Antibody side chains against a kinesin light chain

The target is kinesin light chain from Rotaria, possibly a single domain of it: MGDYLKSLCSHEKALEMLQKTLPQNHPSLANSYSNIGLVHMSMGEYTKAILCYEKALEIRQKIFPSNHPDLATSYNDMGLINAKTGEYSKALSFYEKAVEMYENAPSPDHPNLAISYNNIG

The starting binder is an antibody Fv: VH: EVQLQQSGPGLVKPSQTLSLTCAISGDSISKSGILWNWIRQSPSRGLEWLGRTIYYEGWWNDYAVSVKSRITINPDTSKNQFSLQLNSVTPEDTAVYYCARIGPEREYGGSMFGLNVWGQGTMVTVSS VL: QAVVTQPASVSGSPGQSITISCTGTSSDIVISNDFSWYQQHPGKAPKLIIYEDSERPSGISYRFSGSKSGNTASLTISGLQAEDEANYYCSSFNNGISFGGGTKVTVL

Structure prediction before any mutation:
């Protein structure tokens, strides 16, 4: 049984601890925001999910090159959440960017590439 | 007290490779999440970011589109340095070249995200 | 095309306040711009004076302040002094760094 509230509590505790020991824009904070965003997405809390995904993307956009798989995952996550909230033009833009990045990554048959192609469709 | 010291030749002939080195003191090039950048400045182009290298679960490089086909940035962990190589230079590559760091002032509890430490600059002229 | 735009020059008298504006571009995939400001005196490397829109690094005078509204950042220099005469560059981060063309500040 997936207890989303227990998972959220654990991830939020971890984020709090990392914030006390890392700079505000460290890549490990982006991982925490992505994890929290995924839990909110699974709970159907889309407004909270988009805020978390935006924070993860903001950090990763500043740090990672265009071929880093975590950055591509953030673009894909933004596509998903914008589609869920009816922002279809934005969702398409994010999905197209994610596909571009996965196709240029060292492993172009990455599992998330198939997901991104389906989401465009 | 992080300091960046640049070295390399100031005159390069057209079609040759421009090579510069940036030595780091007061910090480690292998510290996770620190961005090590090369920037250049000319009267015609102003400040222009060329690329960067970062260590985070391995080394990752990012290059400006304008130079992507000609540029390489290499970390050297044993010397605590990183280098710039720009192939097939033309007179349009004449500029002052800078290395610069993005990272926090302190390891914990702080936040800084900007080019907070710069090398002294190297004037590179591409001419026969 | 230019991602970041700023005026070519601004002037002011000693003791006055001046403001330099800087406008980035937006797209569907850029969720926010983070602006930084750099001061450069002739023959010197640029020096970071504002990061993350409004934060001052250690050692930077409180006379320098930054703000942002939408995709437009502003640098304000209060109590203008002769040593403030320099070029000022804004930058934004978005899969790399985009610099503005620079603003020459003249102290009259």
């Amino acid at each position: 049984m997936g207890d989303y509230l227990k998972s959220l509590c654990s991830h939020e505790k971890a984020l709090e601890m990392l914030q006390k020991t890392l700079p505000q824009n460290h890549p490990s904070l982006a991982n925490s925001y992505s994890n929290i965003g995924l839990v909110h997405m699974s709970m159907g809390e889309y407004t909270k999910a988009i805020l978390c995904y935006e924070k993860a993307l903001e950090i990763r956009q500043k740090i990672f090159p265009s071929n880093h798989p975590d950055l591509a995952t953030s673009y894909n996550d933004m596509g998903l959440i914008n589609a869920k909230t009816g922002e279809y033009s934005k969702a398409l833009s994010f999905y197209e960017k994610a596909v571009e990045m996965y196709e240029n990554a060292p492993s172009p048959d990455h599992p998330n590439l198939a997901i991104s192609y389906n989401n465009i469709g | 007290e992080v300091q960046l010291q640049q070295s390399g030749p100031g005159l390069v002939k057209p079609s040759q490779t421009l090579s510069l080195t940036c030595a780091i003191s007061g910090d480690s090039i292998s510290k996770s999440g620190i961005l090590w950048n090369w920037i250049r400045q000319s009267p015609s182009r102003g400040l222009e970011w060329l690329g960067r290298t970062i260590y985070y679960e391995g080394w990752w490089n990012d290059y400006a589109v304008s130079v992507k086909s000609r540029i390489t940035i290499n970390p050297d962990t044993s010397k605590n340095q990183f280098s710039l190589q720009l192939n097939s230079v033309t007179p349009e590559d004449t500029a002052v070249y800078y290395c610069a760091r993005i990272g926090p002032e302190r390891e914990y509890g702080g936040s800084m995200f900007g080019l907070n430490v710069w090398g002294q600059g190297t004037m590179v002229t591409v001419s026969s | 095309q230019a991602v970041v735009t700023q005026p070519a020059s601004v002037s002011g008298s000693p003791g006055q306040s001046i403001t330099i504006s800087c406008t980035g571009t937006s797209s569907d995939i850029v969720i926010s711009n983070d602006f930084s400001w750099y001061q450069q005196h002739p023959g010197k490397a640029p020096k970071l004076i504002i990061y993350e829109d409004s934060e001052r690094p250690s050692g930077i005078s409180y006379r320098f302040s930054g703000s942002k509204s939408g995709n437009t950042a502003s640098l304000t220099i209060s109590g203008l002094q002769a040593e403030d005469e320099a070029n000022y560059y804004c930058s934004s981060f978005n899969n790399g760094i985009s610099f503005g063309g620079g603003t020459k500040v003249t102290v009259l």

Numbering runs sequentially along each chain. Antibody residues are marked heavy or light, and all others belong to the target.

The site spans several helices and their connecting loops. The antibody's heavy chain meets the stretches from Thr21 to Asn31 and Lys62 to Pro69, while its light chain meets Glu54 to Lys62, Tyr75, and Ser93 to Lys97.

All structures and shifts in binding described here are computed predictions, not measurements. Each trial modifies the template, the best design so far, and is compared with it.

1. Problem: What comes of changing light asparagine 94 to tyrosine in CDR-L3? Solution: The variant is superior by the score and becomes the template. Asparagine only grazes Gln61, whereas tyrosine rests against it. The broad ring probably buries more surface, outweighing the loss of a backbone hydrogen bond between light Asn95 and Gln61.

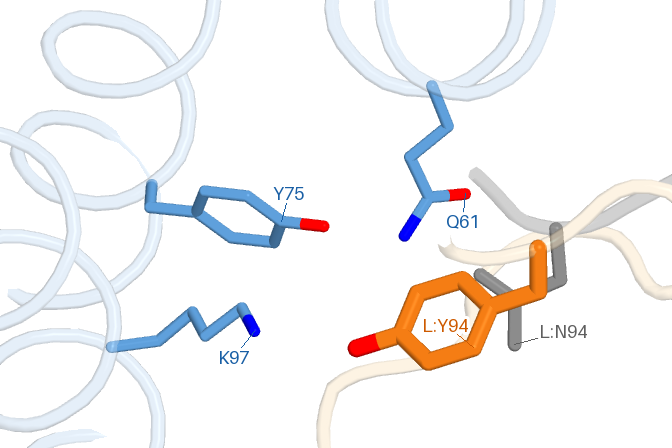
Light asparagine 94 to tyrosine is shown with Gln61, Tyr75 and Lys97, the old side chain gray, the new one orange and target residues blue. Each close-up shows one of several predicted models, with close polar atoms joined by dashes; a bond that most other predictions lack is treated as absent in the text.

2. Problem: How does heavy glutamate 107 to proline, in CDR-H3, fare? Solution: It is level by the score, so the template stays. Glutamate merely brushes Thr21 and Pro23, and proline makes no lasting contact, suggesting that little depends on this side chain.

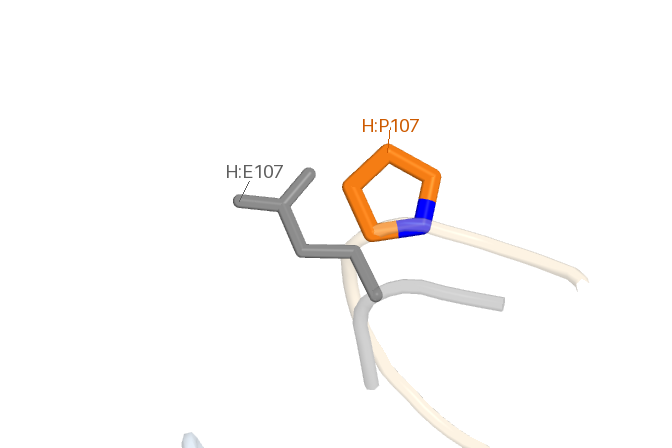
Heavy glutamate 107 to proline has no target residue near enough to draw.

3. Problem: What follows from heavy proline 104 to histidine and heavy phenylalanine 113 to alanine in CDR-H3, with light valine 30 to threonine in CDR-L1? Solution: The set is inferior by the score and is dropped. Histidine keeps the contact with Pro23 and adds Asn25, while threonine gives up only a faint touch on Gln61. Alanine loses the ring's packing against Asn25, Lys62 and Ile63. That is the likeliest cost, although it is not tested alone.

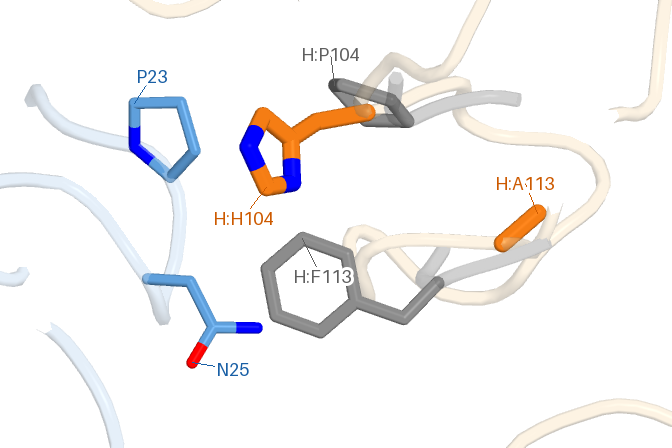
Heavy phenylalanine 113 to alanine and heavy proline 104 to histidine appear with Pro23 and Asn25, the old binder overlaid on the new pose.

4. Problem: What does heavy tyrosine 108 to glycine do in CDR-H3? Solution: By the score it is about even, and the template is retained. Removing the ring ends its contact with Thr21, and heavy Phe113 parts from Asn25. Both contacts appear dispensable.

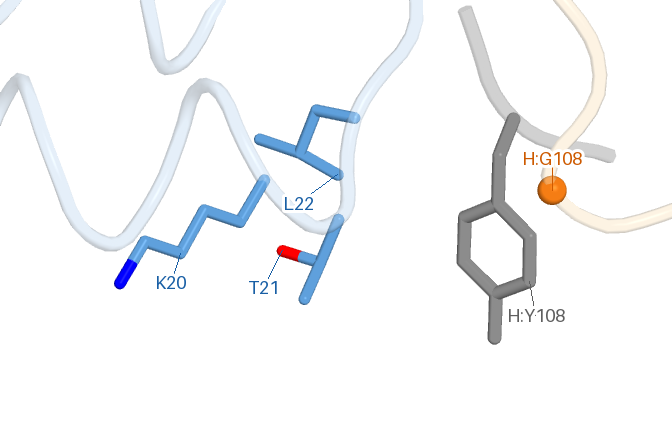
Heavy tyrosine 108 to glycine is drawn beside Lys20, Thr21 and Leu22.

5. Problem: What about heavy glycine 33 to asparagine in CDR-H1, with heavy tyrosine 56 to threonine in CDR-H2? Solution: Far inferior by the score, the pair is discarded. Asparagine gains packing against Pro27. Tyrosine, however, lies against His26, Pro27 and Phe64 and hydrogen-bonds to Asn31, and threonine retains only Phe64. The shorter side chain probably cannot bridge this patch, though light Ile29 also loses its backbone bond to Gln61.

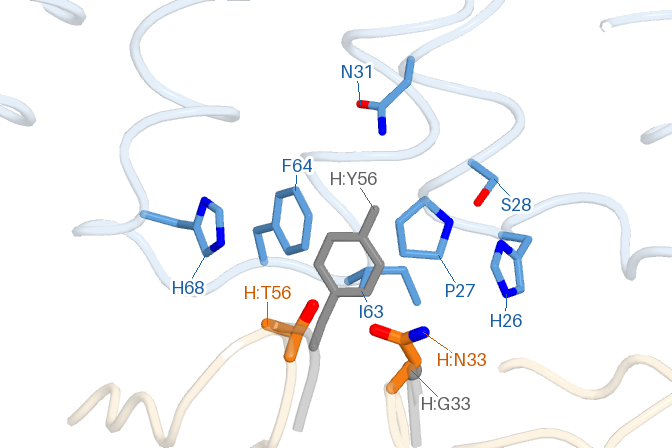
Heavy tyrosine 56 to threonine and heavy glycine 33 to asparagine appear with His26, Pro27, Asn31 and Phe64.

6. Problem: What if heavy tyrosine 108 to glycine is joined by heavy serine 111 to aspartate, also in CDR-H3? Solution: The result is comparable by the score and is not kept. The Thr21 contact disappears again. Where serine rests on Gln24, aspartate also reaches Pro23 and hydrogen-bonds to Asn25 and the Gln24 backbone. These bonds may only repay the cost of stripping water from a charged group.

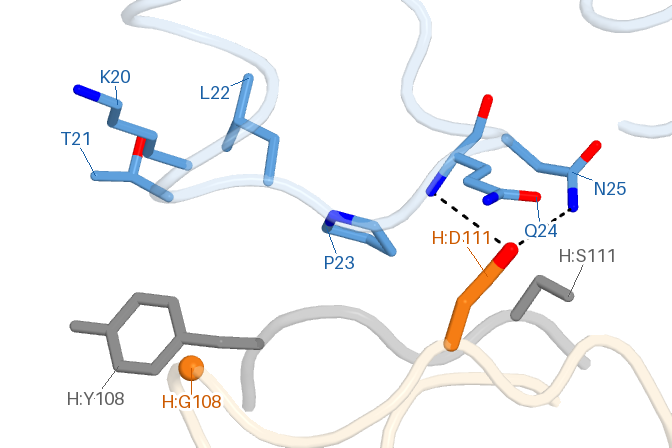
Heavy serine 111 to aspartate and heavy tyrosine 108 to glycine are shown along Lys20 to Asn25.

7. Problem: How do heavy glycine 33 to alanine and, in CDR-H2, heavy glutamate 57 to lysine fare together? Solution: They are superior by the score, and both enter the template. Glycine only skims Ile63, whereas alanine's methyl group settles against Pro27. Lysine brushes Asn31, where glutamate has no stable contact, and light Asn95 regains its backbone bond to Gln61. The added nonpolar packing is a plausible cause, but either change could contribute.

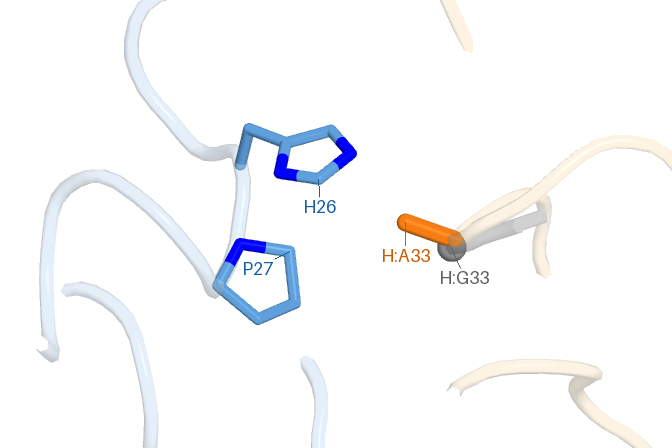
Heavy glycine 33 to alanine is drawn with His26 and Pro27.

8. Problem: What results from heavy leucine 35 to valine in CDR-H1, heavy tyrosine 56 to alanine and heavy tyrosine 108 to glutamate? Solution: By the score this design is far inferior, and the template stands. No reliable placement is predicted, so the new contacts are unknown. In the template, heavy Leu35 covers Ile63, heavy Tyr56 engages Pro27, Asn31 and Phe64, and heavy Tyr108 meets Lys20 and Thr21. Since heavy Tyr108 seems expendable, suspicion falls mainly on the other two changes.

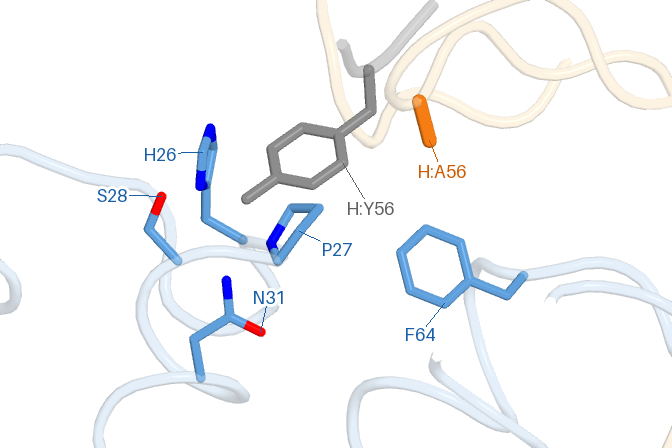
Heavy tyrosine 56 to alanine appears with His26, Pro27, Asn31 and Phe64.

9. Problem: What is the effect of heavy isoleucine 54 to methionine in CDR-H2, with light phenylalanine 93 to tyrosine in CDR-L3? Solution: Superior by the score, this becomes the template. Isoleucine hardly reaches Ile63, but the longer, flexible methionine fits against both Ile63 and Phe64. Tyrosine turns a glancing contact with Lys62 into packing, and heavy Ser32 and heavy Ala33 pick up His26. Fuller coverage of nonpolar surface probably helps, though the credit cannot be divided.

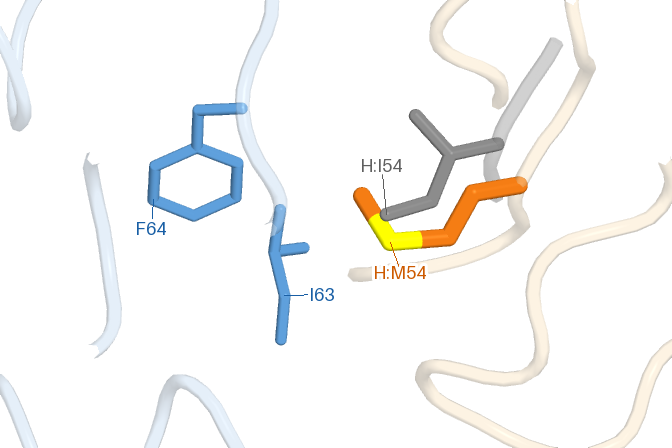
Heavy isoleucine 54 to methionine is shown beside Ile63 and Phe64.

10. Problem: How does heavy glutamate 107 to proline behave in this newer template? Solution: The two designs are roughly equal by the score, and glutamate stays. Neither residue holds a contact with the target, which fits the lack of effect.

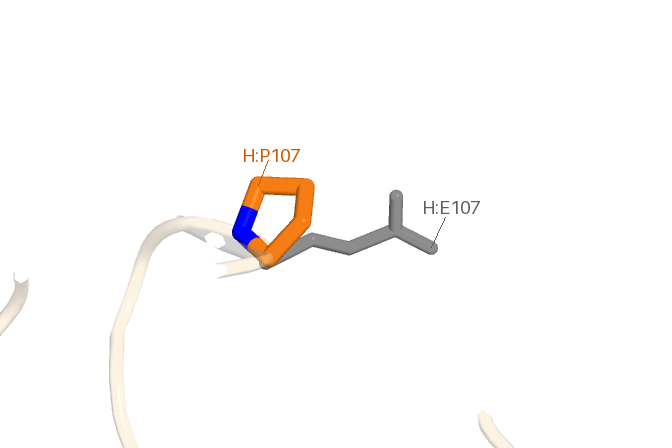
Heavy glutamate 107 to proline appears with no target residue in drawing range.

11. Problem: What happens with light aspartate 34 to glutamate in CDR-L1? Solution: It is on a par with the template by the score and is not adopted. Both acids lie against Lys62 and form a salt bridge with it. Glutamate also avoids aspartate's close approach to the like-charged Glu58, but that brings no evident gain.

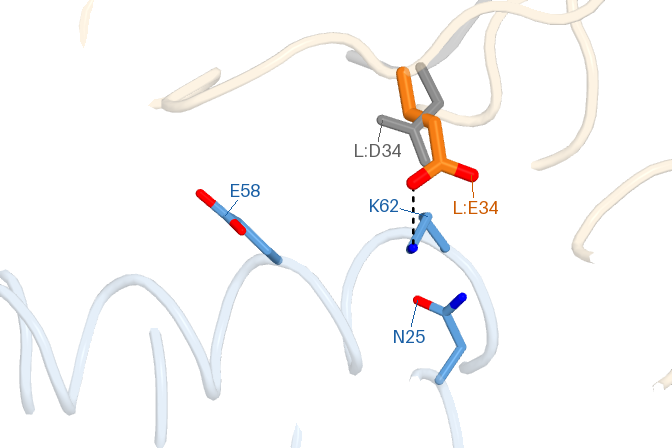
Light aspartate 34 to glutamate is drawn with Asn25, Glu58 and Lys62.

12. Problem: What comes of heavy methionine 112 to glutamate in CDR-H3, plus light isoleucine 29 to leucine and light valine 30 to lysine in CDR-L1? Solution: The combination is superior by the score, and all three carry forward. Leucine preserves isoleucine's packing against Ser93, Phe94 and Lys97 and its backbone bond to Gln61. Lysine, like valine, just grazes Gln61, and neither residue at heavy 112 has a steady partner. Elsewhere contacts are only lost, so the contacts do not explain this gain.

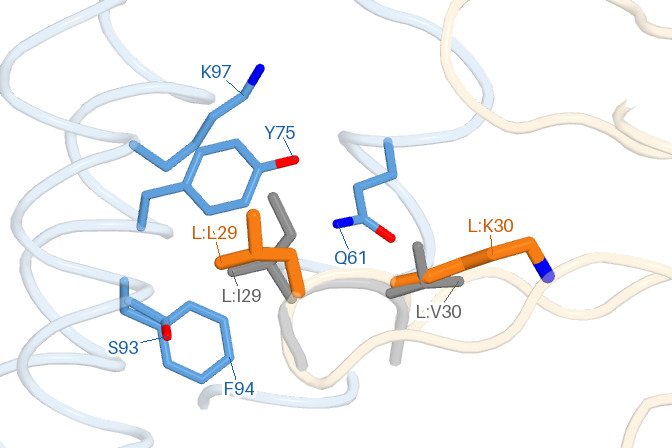
Light isoleucine 29 to leucine and light valine 30 to lysine appear with Gln61, Ser93, Phe94 and Lys97.

13. Problem: What about heavy arginine 52 to lysine in CDR-H2, heavy tyrosine 56 to isoleucine and heavy serine 111 to aspartate? Solution: The variant is far inferior by the score and is set aside. Arginine hydrogen-bonds to the backbones of Lys62 and Ile63, but lysine bonds only to Ile63. Isoleucine keeps Pro27 and Phe64 yet has no hydroxyl for Asn31, and aspartate loosens serine's contact with Pro23. The lost hydrogen bonds may be responsible, along with heavy Met54 leaving Phe64.

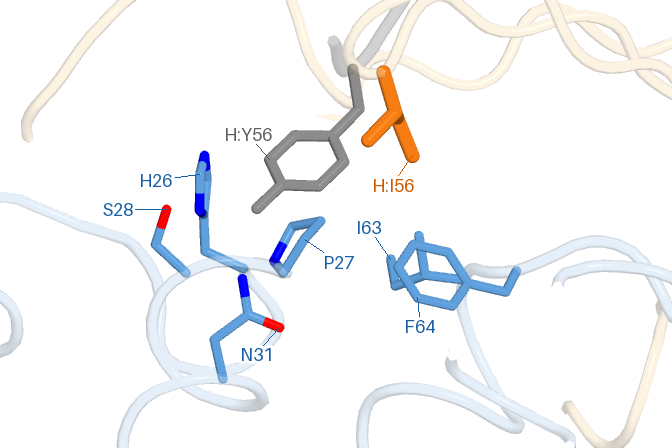
Heavy tyrosine 56 to isoleucine is shown with Pro27, Asn31, Ile63 and Phe64.

14. Problem: How do heavy tyrosine 108 to tryptophan and heavy phenylalanine 113 to leucine perform? Solution: By the score they are far inferior, and neither is kept. Tryptophan reaches Thr21, which tyrosine no longer holds in this template. Leucine retains Asn25 and Lys62 but loses Ile63. Heavy Met54 also leaves Ile63, and light Ser32 loses a backbone bond to Gln61. As in trial 3, the phenylalanine ring seems to matter, though the bulky tryptophan may share the blame.

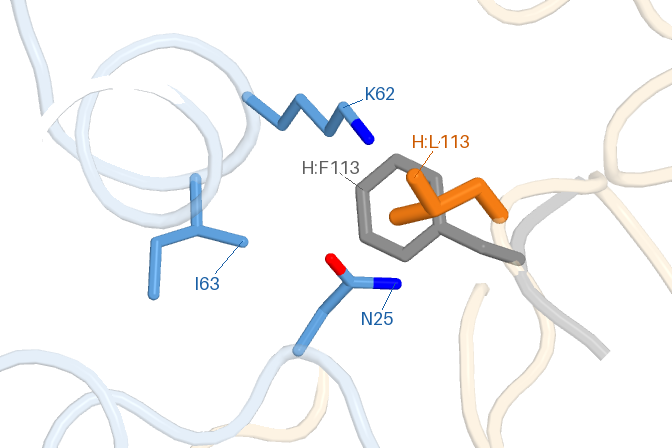
Heavy phenylalanine 113 to leucine is drawn beside Asn25, Lys62 and Ile63.

15. Problem: What follows from heavy tyrosine 56 to leucine, heavy phenylalanine 113 to leucine and light aspartate 34 to tyrosine? Solution: The design is far inferior by the score, leaving the template in place. Its position on the target is too uncertain to assign contacts. The changes remove the hydroxyl that bonds to Asn31, the ring on Ile63 and the charge paired with Lys62, and any of these losses could contribute.

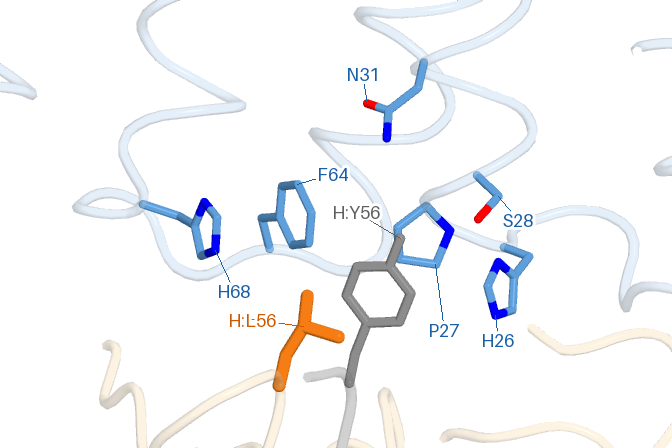
Heavy tyrosine 56 to leucine appears with His26, Pro27, Asn31 and Phe64.

The best design overall is the template from trial 12: VH: EVQLQQSGPGLVKPSQTLSLTCAISGDSISKSAILWNWIRQSPSRGLEWLGRTMYYKGWWNDYAVSVKSRITINPDTSKNQFSLQLNSVTPEDTAVYYCARIGPEREYGGSEFGLNVWGQGTMVTVSS VL: QAVVTQPASVSGSPGQSITISCTGTSSDLKISNDFSWYQQHPGKAPKLIIYEDSERPSGISYRFSGSKSGNTASLTISGLQAEDEANYYCSSYYNGISFGGGTKVTVL

It is far superior to the start by the score, and its interface is predicted with confidence. It carries the new heavy residues Ala33, Met54, Lys57 and Glu112, and the new light residues Leu29, Lys30, Tyr93 and Tyr94.

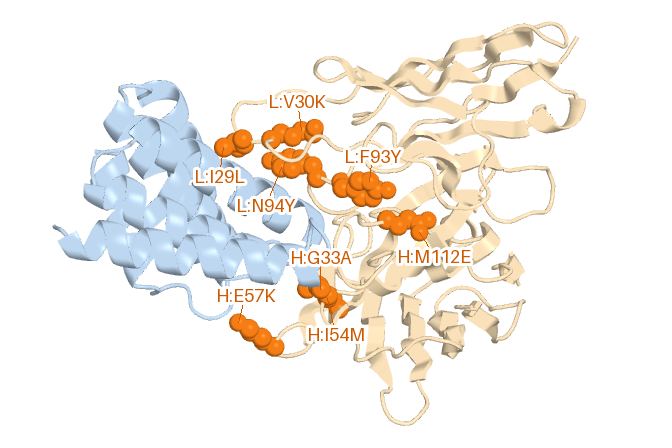
The final complex shows the target in pale blue and the binder in pale orange, with side chains that differ from the start as orange spheres.

What does this target want from a binder? The predictions favor close coverage of Gln61 to Phe64 and the neighboring patch around Pro27. Gln61 suits a broad side chain at light 94, where tyrosine is the only gain traced to a single change. Lys62 is held by light Tyr93 and an acid at light 34, either aspartate or glutamate. Ile63 and Phe64 suit the nonpolar group of heavy Leu35, heavy Met54 and heavy Phe113, with heavy Arg52 bonding to the adjacent backbone. At Pro27, the favored arrangement is a small heavy Ala33 beside heavy Tyr56, which supplies both a ring for packing and a hydrogen bond to Asn31.

The predictions disfavor replacing heavy Tyr56 or heavy Phe113 with smaller, nonaromatic residues: every such design is inferior by the score, though each includes other changes. Heavy 107, 108 and 111 appear more tolerant, and the extra hydrogen bonds from heavy 111 bring no clear gain in predicted binding.